Designing a minibinder for a bacterial periplasmic binding protein

The target is a bacterial periplasmic binding protein domain-containing protein.

Target sequence: MKPKIPTRTLFLTLSIAVTALFTACDKKPDGGAASSSGKKKLAYVTNGVDPFWNTAAAGVRAAEKKFGVECEVLMPPKGVVDQKRMVEGLIARGVSGMAISPIDAKNQIDLINEAAARFPVITHDSDAPDSKRLCFVGMDNYKAGRAAGKLVKTALPLGGKVMIFVGRLEQLNAQQRRQGVIDELLDRPEQTGATMKADPNGAPLAGEKFTVLDTRTDNFDYARAKANAQDAMASVPDLACMVGLFAYNAPQCMEAAKEAGKIGMIKIVSFDEQDAVLQGIIDGTVVGTISQQPYFYGFESVRILNGLANGDKSVLPPGGFLEVPIVEVTKPNVEKFRTDLKKMQEAGK

Starting binder sequence: MKVKYNRMFYRLRYFFLDTMLNDPDYIQYDIEPDDYFDMYEEFYEFFRKETGYDEDNDEQAGSYTDEEMFEAFEKFMEEYRKRE

Every structure here is a computed model of binder and target together, and every binding outcome is a prediction rather than a measurement.

1. If the binder takes R to E at position 7 and D to V at position 18, predicted binding is far worse than for the starting design, which remains the incumbent. Both sites lie in the binder's first helix. R7 rests against target P318, while E7 only grazes that proline and target I16 and T19. V18 keeps the contact that D18 makes with target P325. The binder also shifts on the target, and although looser packing at position 7 may contribute, either mutation could be responsible.

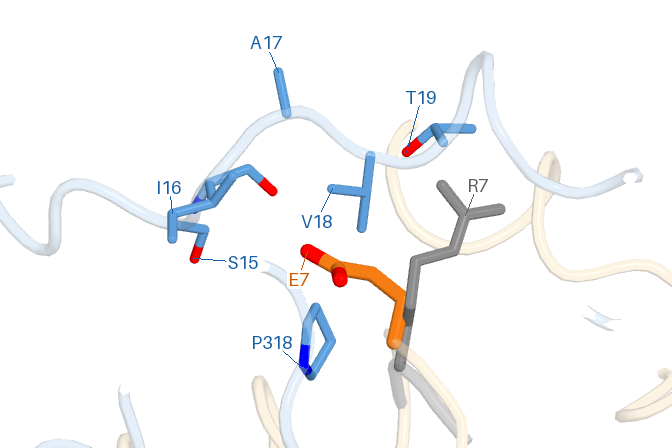
R to E at position 7, with the old side chain in gray, the new one in orange and target residues, including I16, T19 and P318, in blue. Dashes in these pictures mark polar contacts in a single prediction; the text goes by what most predictions agree on, which may be fewer bonds.

2. Modeled here are D to N at position 18 and L to E at position 21, and they appear to impair binding. In the first helix, N18 still lies against target P325. L21 touches both Q293 and V327 of the target, whereas E21 keeps only V327. A charged group is costly to remove from water, so glutamate is probably a poor substitute for leucine beside this valine. The incumbent stays.

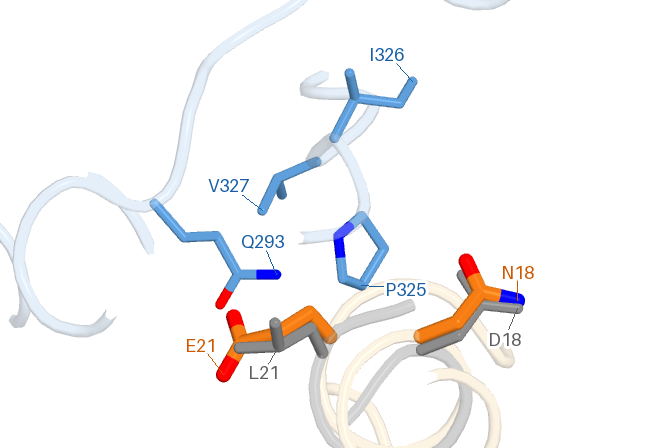
L to E at position 21 and D to N at position 18, with target Q293, P325, I326 and V327.

3. This candidate carries L to F at position 21, Q to N at position 28, Y to L at position 29 and F to M at position 37, and its predicted binding is improved. F21 keeps the leucine's partners and also reaches target F296. From the second helix, M37 meets that same ring and retains target F299, giving up target K66 and R303. In the loop between the helices, two residues that merely brushed target K336 now form hydrogen bonds: N28 to the backbone of target P332, and the L29 backbone to K336. Fuller hydrophobic cover of F296 and a better anchored loop are plausible reasons, though no mutation can be credited alone. All four carry forward in the new incumbent.

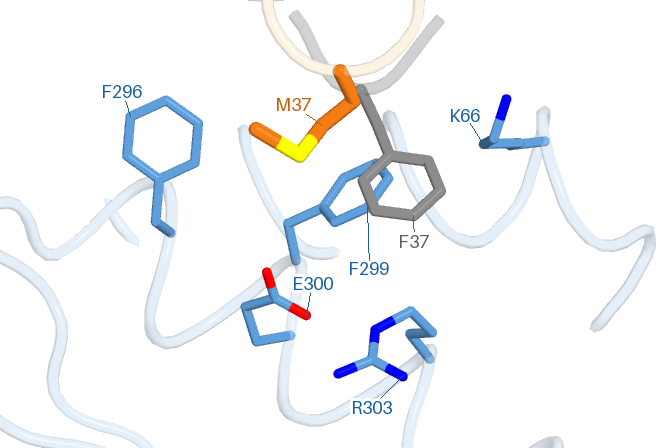
F to M at position 37, with target K66, F296, F299 and R303.

4. If D to E at position 66, E to Q at position 67, F to M at position 70 and E to S at position 74 are introduced, the predicted verdict is little change in binding. All sit in the binder's fourth helix. D66, E67 and F70 lose their contacts near the target's N terminus, at I5, P6, L10 and L12, while position 74 has no lasting partner either way. That patch seems to contribute little, and the incumbent is kept.

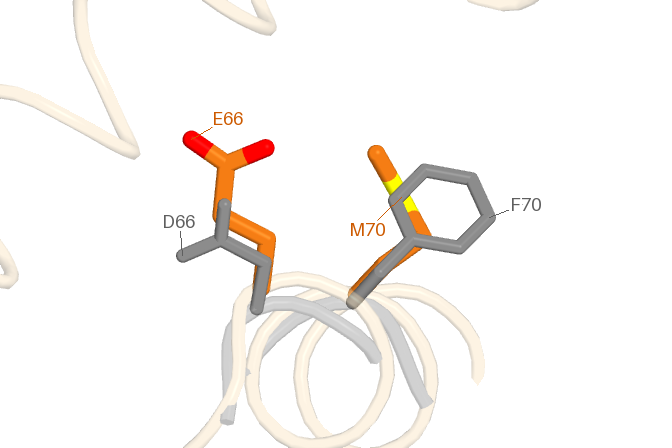
D to E at position 66 and F to M at position 70, with the old binder overlaid on the new pose and no target residue near enough to draw.

5. The model now includes T to H at position 19, N to E at position 22, F to I at position 70 and E to Q at position 74, which appear to weaken binding. N22, in the first helix, hydrogen bonds to the backbone of target I326 and E328 and also contacts target R8. E22 holds none of these. An amide can donate hydrogen bonds where a carboxylate cannot, which may explain the decline. I70 also loses target P6, and the binder's loop lets go of target P332, while positions 19 and 74 stay off the interface. Nothing carries forward.

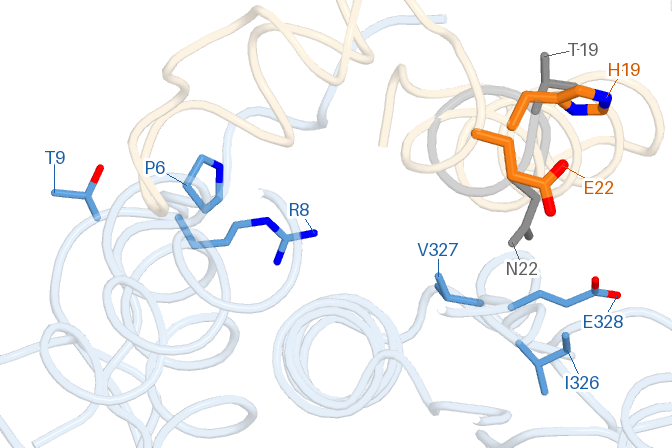
N to E at position 22 and T to H at position 19, with target R8, I326, V327 and E328.

6. With N to Y at position 22, P to E at position 33, D to S at position 66 and E to A at position 67, computed binding is severely impaired. The bulky Y22 finds new partners, including target V327 and F337, but forfeits the asparagine's hydrogen bonds. In the second helix, P33 nestles against target Y295 and M344, and E33 engages neither. The fourth-helix contacts fade too. As the binder shifts, its Y10 loses target R303 and its F21 loses target Q293 and V327, suggesting that the new contacts cannot repay a wider disruption. The incumbent stands.

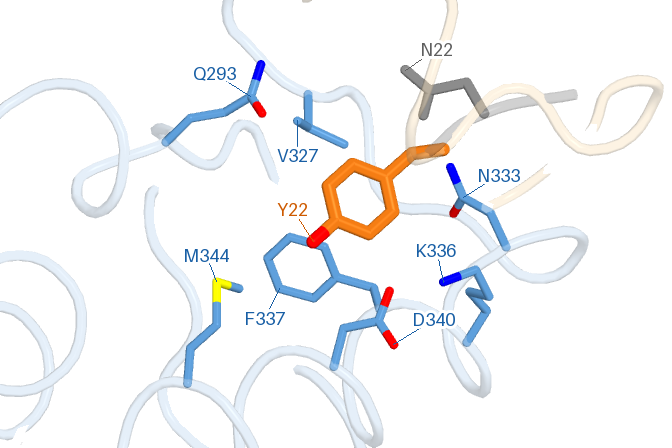
N to Y at position 22, with target V327, N333, F337 and D340.

7. If D to E at position 30 and E to K at position 41 are made, the forecast is a large loss of binding. Loop residue D30 has only a glancing contact with target K336 to lose. In the second helix, however, E41 forms a salt bridge with target K66, and K41 puts a positive charge beside that lysine instead. Turning attraction into repulsion is the likely cause, and both mutations are dropped.

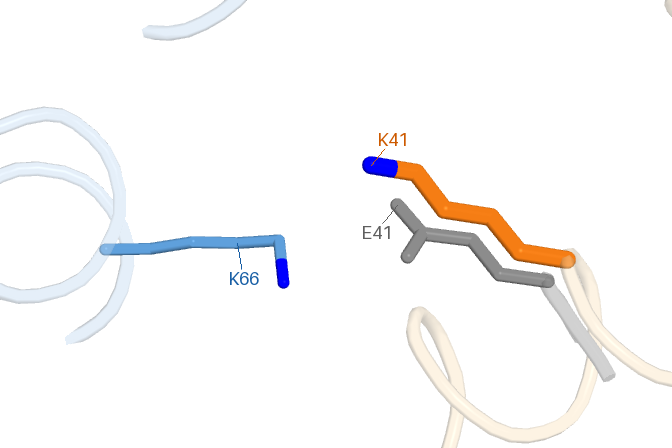
E to K at position 41, with target K66.

8. This model combines D to E at position 18, P to Y at position 24, M to A at position 37 and E to I at position 74, and binding appears much weaker. A37 still touches target F299 but no longer reaches F296 as methionine does. E18 keeps target P325, and positions 24 and 74 have no stable contacts before or after. The shifted binder gains contacts with target E300 and L322 but loses the hydrogen bond from its N28. Reduced hydrophobic packing at position 37 is a reasonable suspect. The incumbent is unchanged.

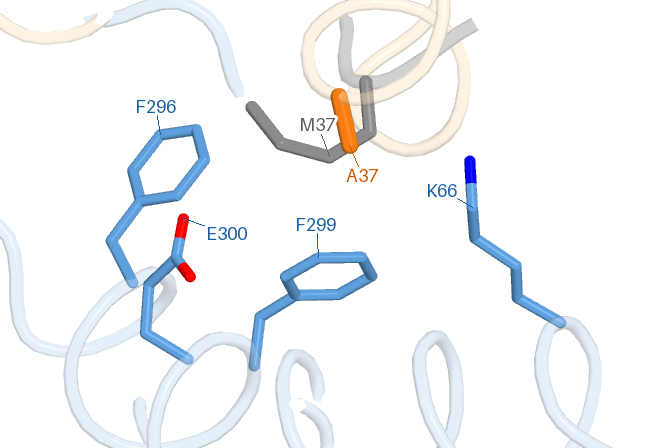
M to A at position 37, with target K66, F296, F299 and E300.

9. The candidate with F to H at position 15, Y to R at position 36, E to P at position 41 and F to W at position 70 is strongly impaired in predicted binding. In the second helix, Y36 leans on target F296, whereas R36 sits near the like charge of target K336. P41 removes the salt bridge to target K66 and, lacking a backbone NH, may distort the helix. W70 loses target P6, and position 15 stays out of contact. Binder Y5, Y10 and L17 lose contacts as well, so several causes are possible. The candidate is discarded.

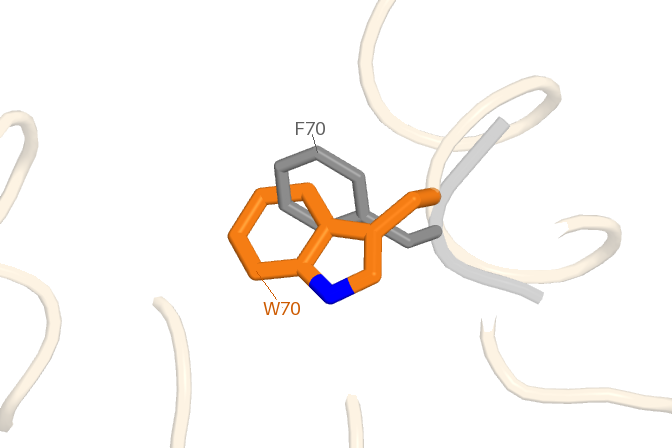
F to W at position 70, with the old binder overlaid on the new pose and no target residue within drawing range.

10. If R to E at position 13 and E to D at position 41 are introduced, the predicted verdict for binding is improvement. The shorter D41 preserves the salt bridge to target K66. In the first helix, R13 pairs with target E300 but also sits near the positive target R303. E13 escapes that repulsion only to face the negative E300, so the contacts do not clearly explain the gain. Elsewhere, binder Y14 picks up target F11. Both mutations join the incumbent.

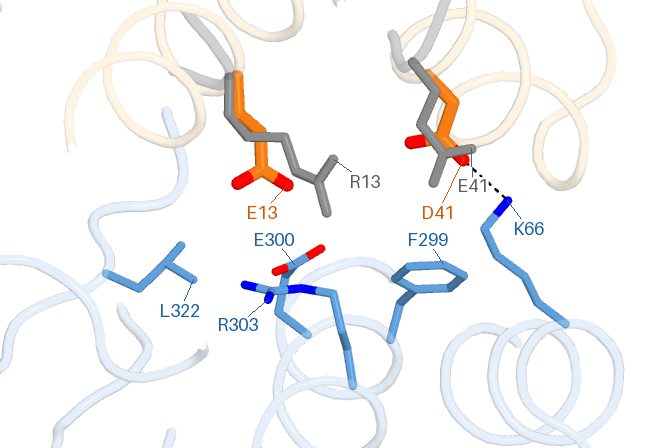
R to E at position 13 and E to D at position 41, with target K66, E300 and R303.

11. Modeled next are L to M at position 12, F to L at position 21, D to S at position 34 and F to Y at position 70, which appear to leave binding about the same. L21 gives up target F296 but keeps Q293 and V327, so an aromatic ring seems optional here. S34 hydrogen bonds to target Y295, as D34 does, now through backbone. Y70 loses target P6, and position 12 remains away from the target. The incumbent is retained.

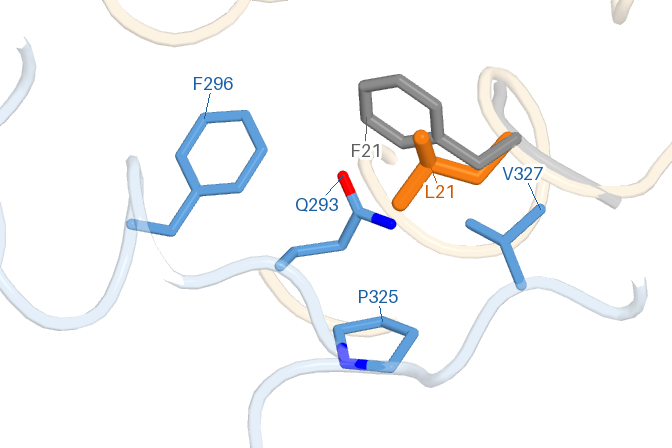
F to L at position 21, with target Q293, F296, P325 and V327.

12. With Y to F at position 14 and D to E at position 38, expected binding is essentially unchanged. In the first helix, F14 loses target F11 but still lies against target E323 and P325, suggesting that the ring matters more than the hydroxyl. In the second helix, E38 only brushes target K66, where D38 forms a salt bridge. That bridge may be dispensable while binder D41 is present. Neither mutation is adopted.

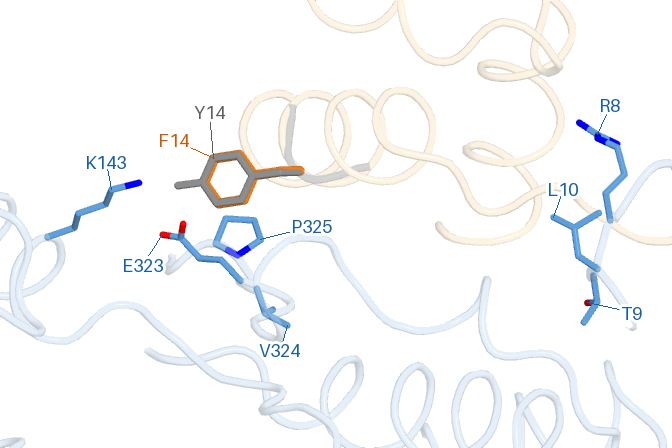
Y to F at position 14, with target E323, V324 and P325.

13. If the binder takes Y to V at position 5 and D to E at position 25, the prediction is no real change in binding. Both are loop positions. Y5 lies across target R303, S314 and V315, while the smaller V5 just skims target P318. Position 25 has no persistent partner in either form. The tyrosine's packing apparently adds little, and the incumbent stays.

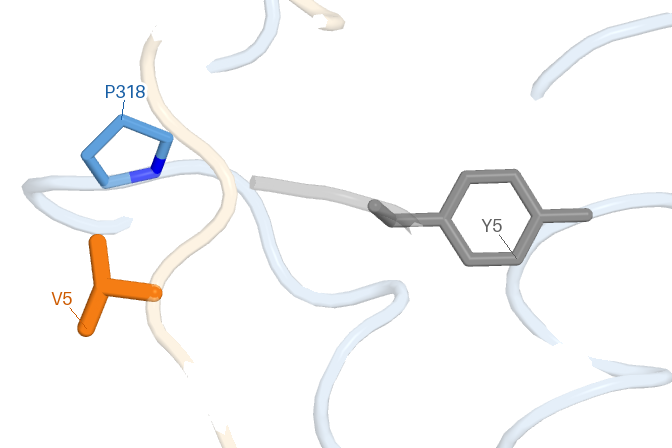
Y to V at position 5, with target P318 and the old binder overlaid on the new pose.

14. This model pairs Y to F at position 14 with L to I at position 29, and binding appears largely unaffected. F14 again keeps target E323 and P325 while losing F11. In the loop, leucine and isoleucine alike make only marginal contact with target K336. The result supports the idea that the hydroxyl at position 14 is expendable, but neither mutation carries forward.

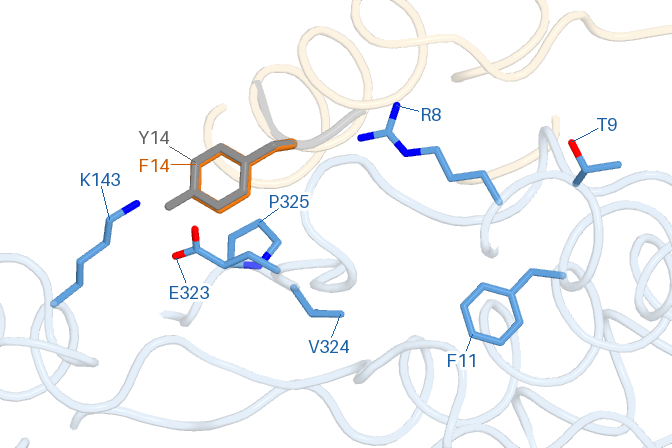
Y to F at position 14, with target F11, E323 and P325.

15. For the candidate with F to L at position 21, D to N at position 38, D to H at position 41 and D to I at position 66, predicted binding is greatly impaired. Both salt bridges to target K66 disappear: N38 offers a hydrogen bond instead, and H41 hardly reaches it. L21 loses target F296, and binder I66 settles against target L10. Since leucine at position 21 is tolerated in candidate 11, the loss of negative charge around the lysine is the likelier explanation. The incumbent holds.

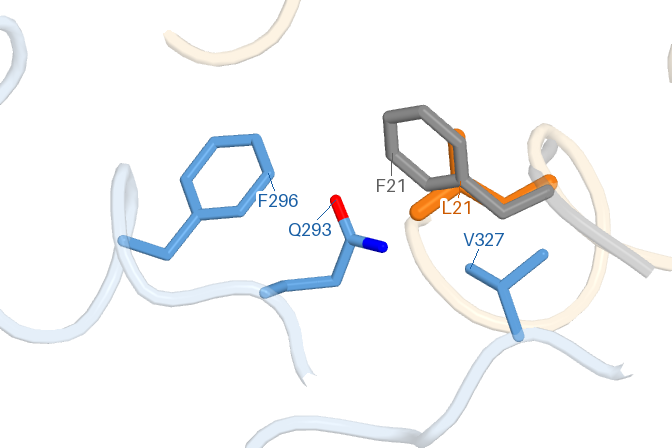
F to L at position 21, with target Q293, F296 and V327.

16. If Y to K at position 14, Y to D at position 26, P to H at position 33 and M to F at position 37 are introduced, the computed verdict is much poorer binding. K14 gains a salt bridge to target E323 but loses target P325 and F11. H33 abandons the proline's contacts with target D340 and M344, and F37 touches target F299 without F296. Position 26 stays out of contact, while binder N22 and N28 lose hydrogen bonds to the target's backbone. The scattered losses probably outweigh the new charge pair, and the mutations are dropped.

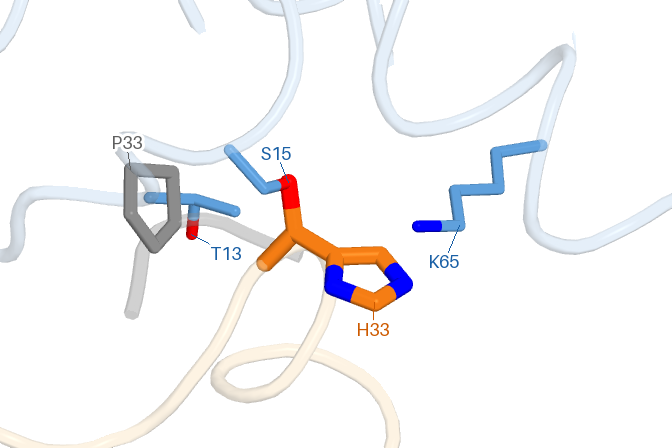
P to H at position 33, with target T13, S15 and K65 and the old binder overlaid on the new pose.

The best design overall is candidate 10, which is predicted to bind better than the start and has a confidently modeled interface. It carries R to E at position 13, L to F at position 21, Q to N at position 28, Y to L at position 29, F to M at position 37 and E to D at position 41.

Final binder sequence: MKVKYNRMFYRLEYFFLDTMFNDPDYINLDIEPDDYMDMYDEFYEFFRKETGYDEDNDEQAGSYTDEEMFEAFEKFMEEYRKRE

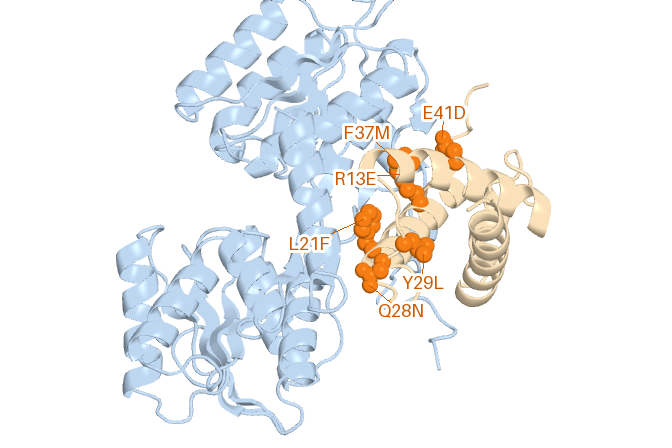
The whole final complex, with the target in pale blue, the binder in pale orange and side chains that differ from the start as orange spheres.

Because every candidate changes several residues, what this target wants has to be inferred from recurring patterns. The predictions favor hydrophobic cover for target F296, F299, P325 and V327. On the binder, that means methionine at position 37, phenylalanine or leucine at 21 and an aromatic ring at 14, alongside L17 and Y36. They also favor an acid at position 41 facing target K66, asparagine at 22 to hydrogen bond with the target's backbone, and proline at 33 against target M344. Binder Y10 and N28 add further hydrogen bonds, though neither is tested alone, and E13 arrives with D41 for a gain that remains unexplained.

The predictions disfavor candidates that remove the acid at position 41, put charge at 14, 21 or 36, shrink 37 to alanine, or replace N22 or P33. Every candidate that replaces binder D18 also fares worse, although its contact with target P325 survives. Positions 5 and 34 and the fourth helix look more forgiving, provided the hydrophobic packing, the backbone hydrogen bonds and the pairing with target K66 stay in place.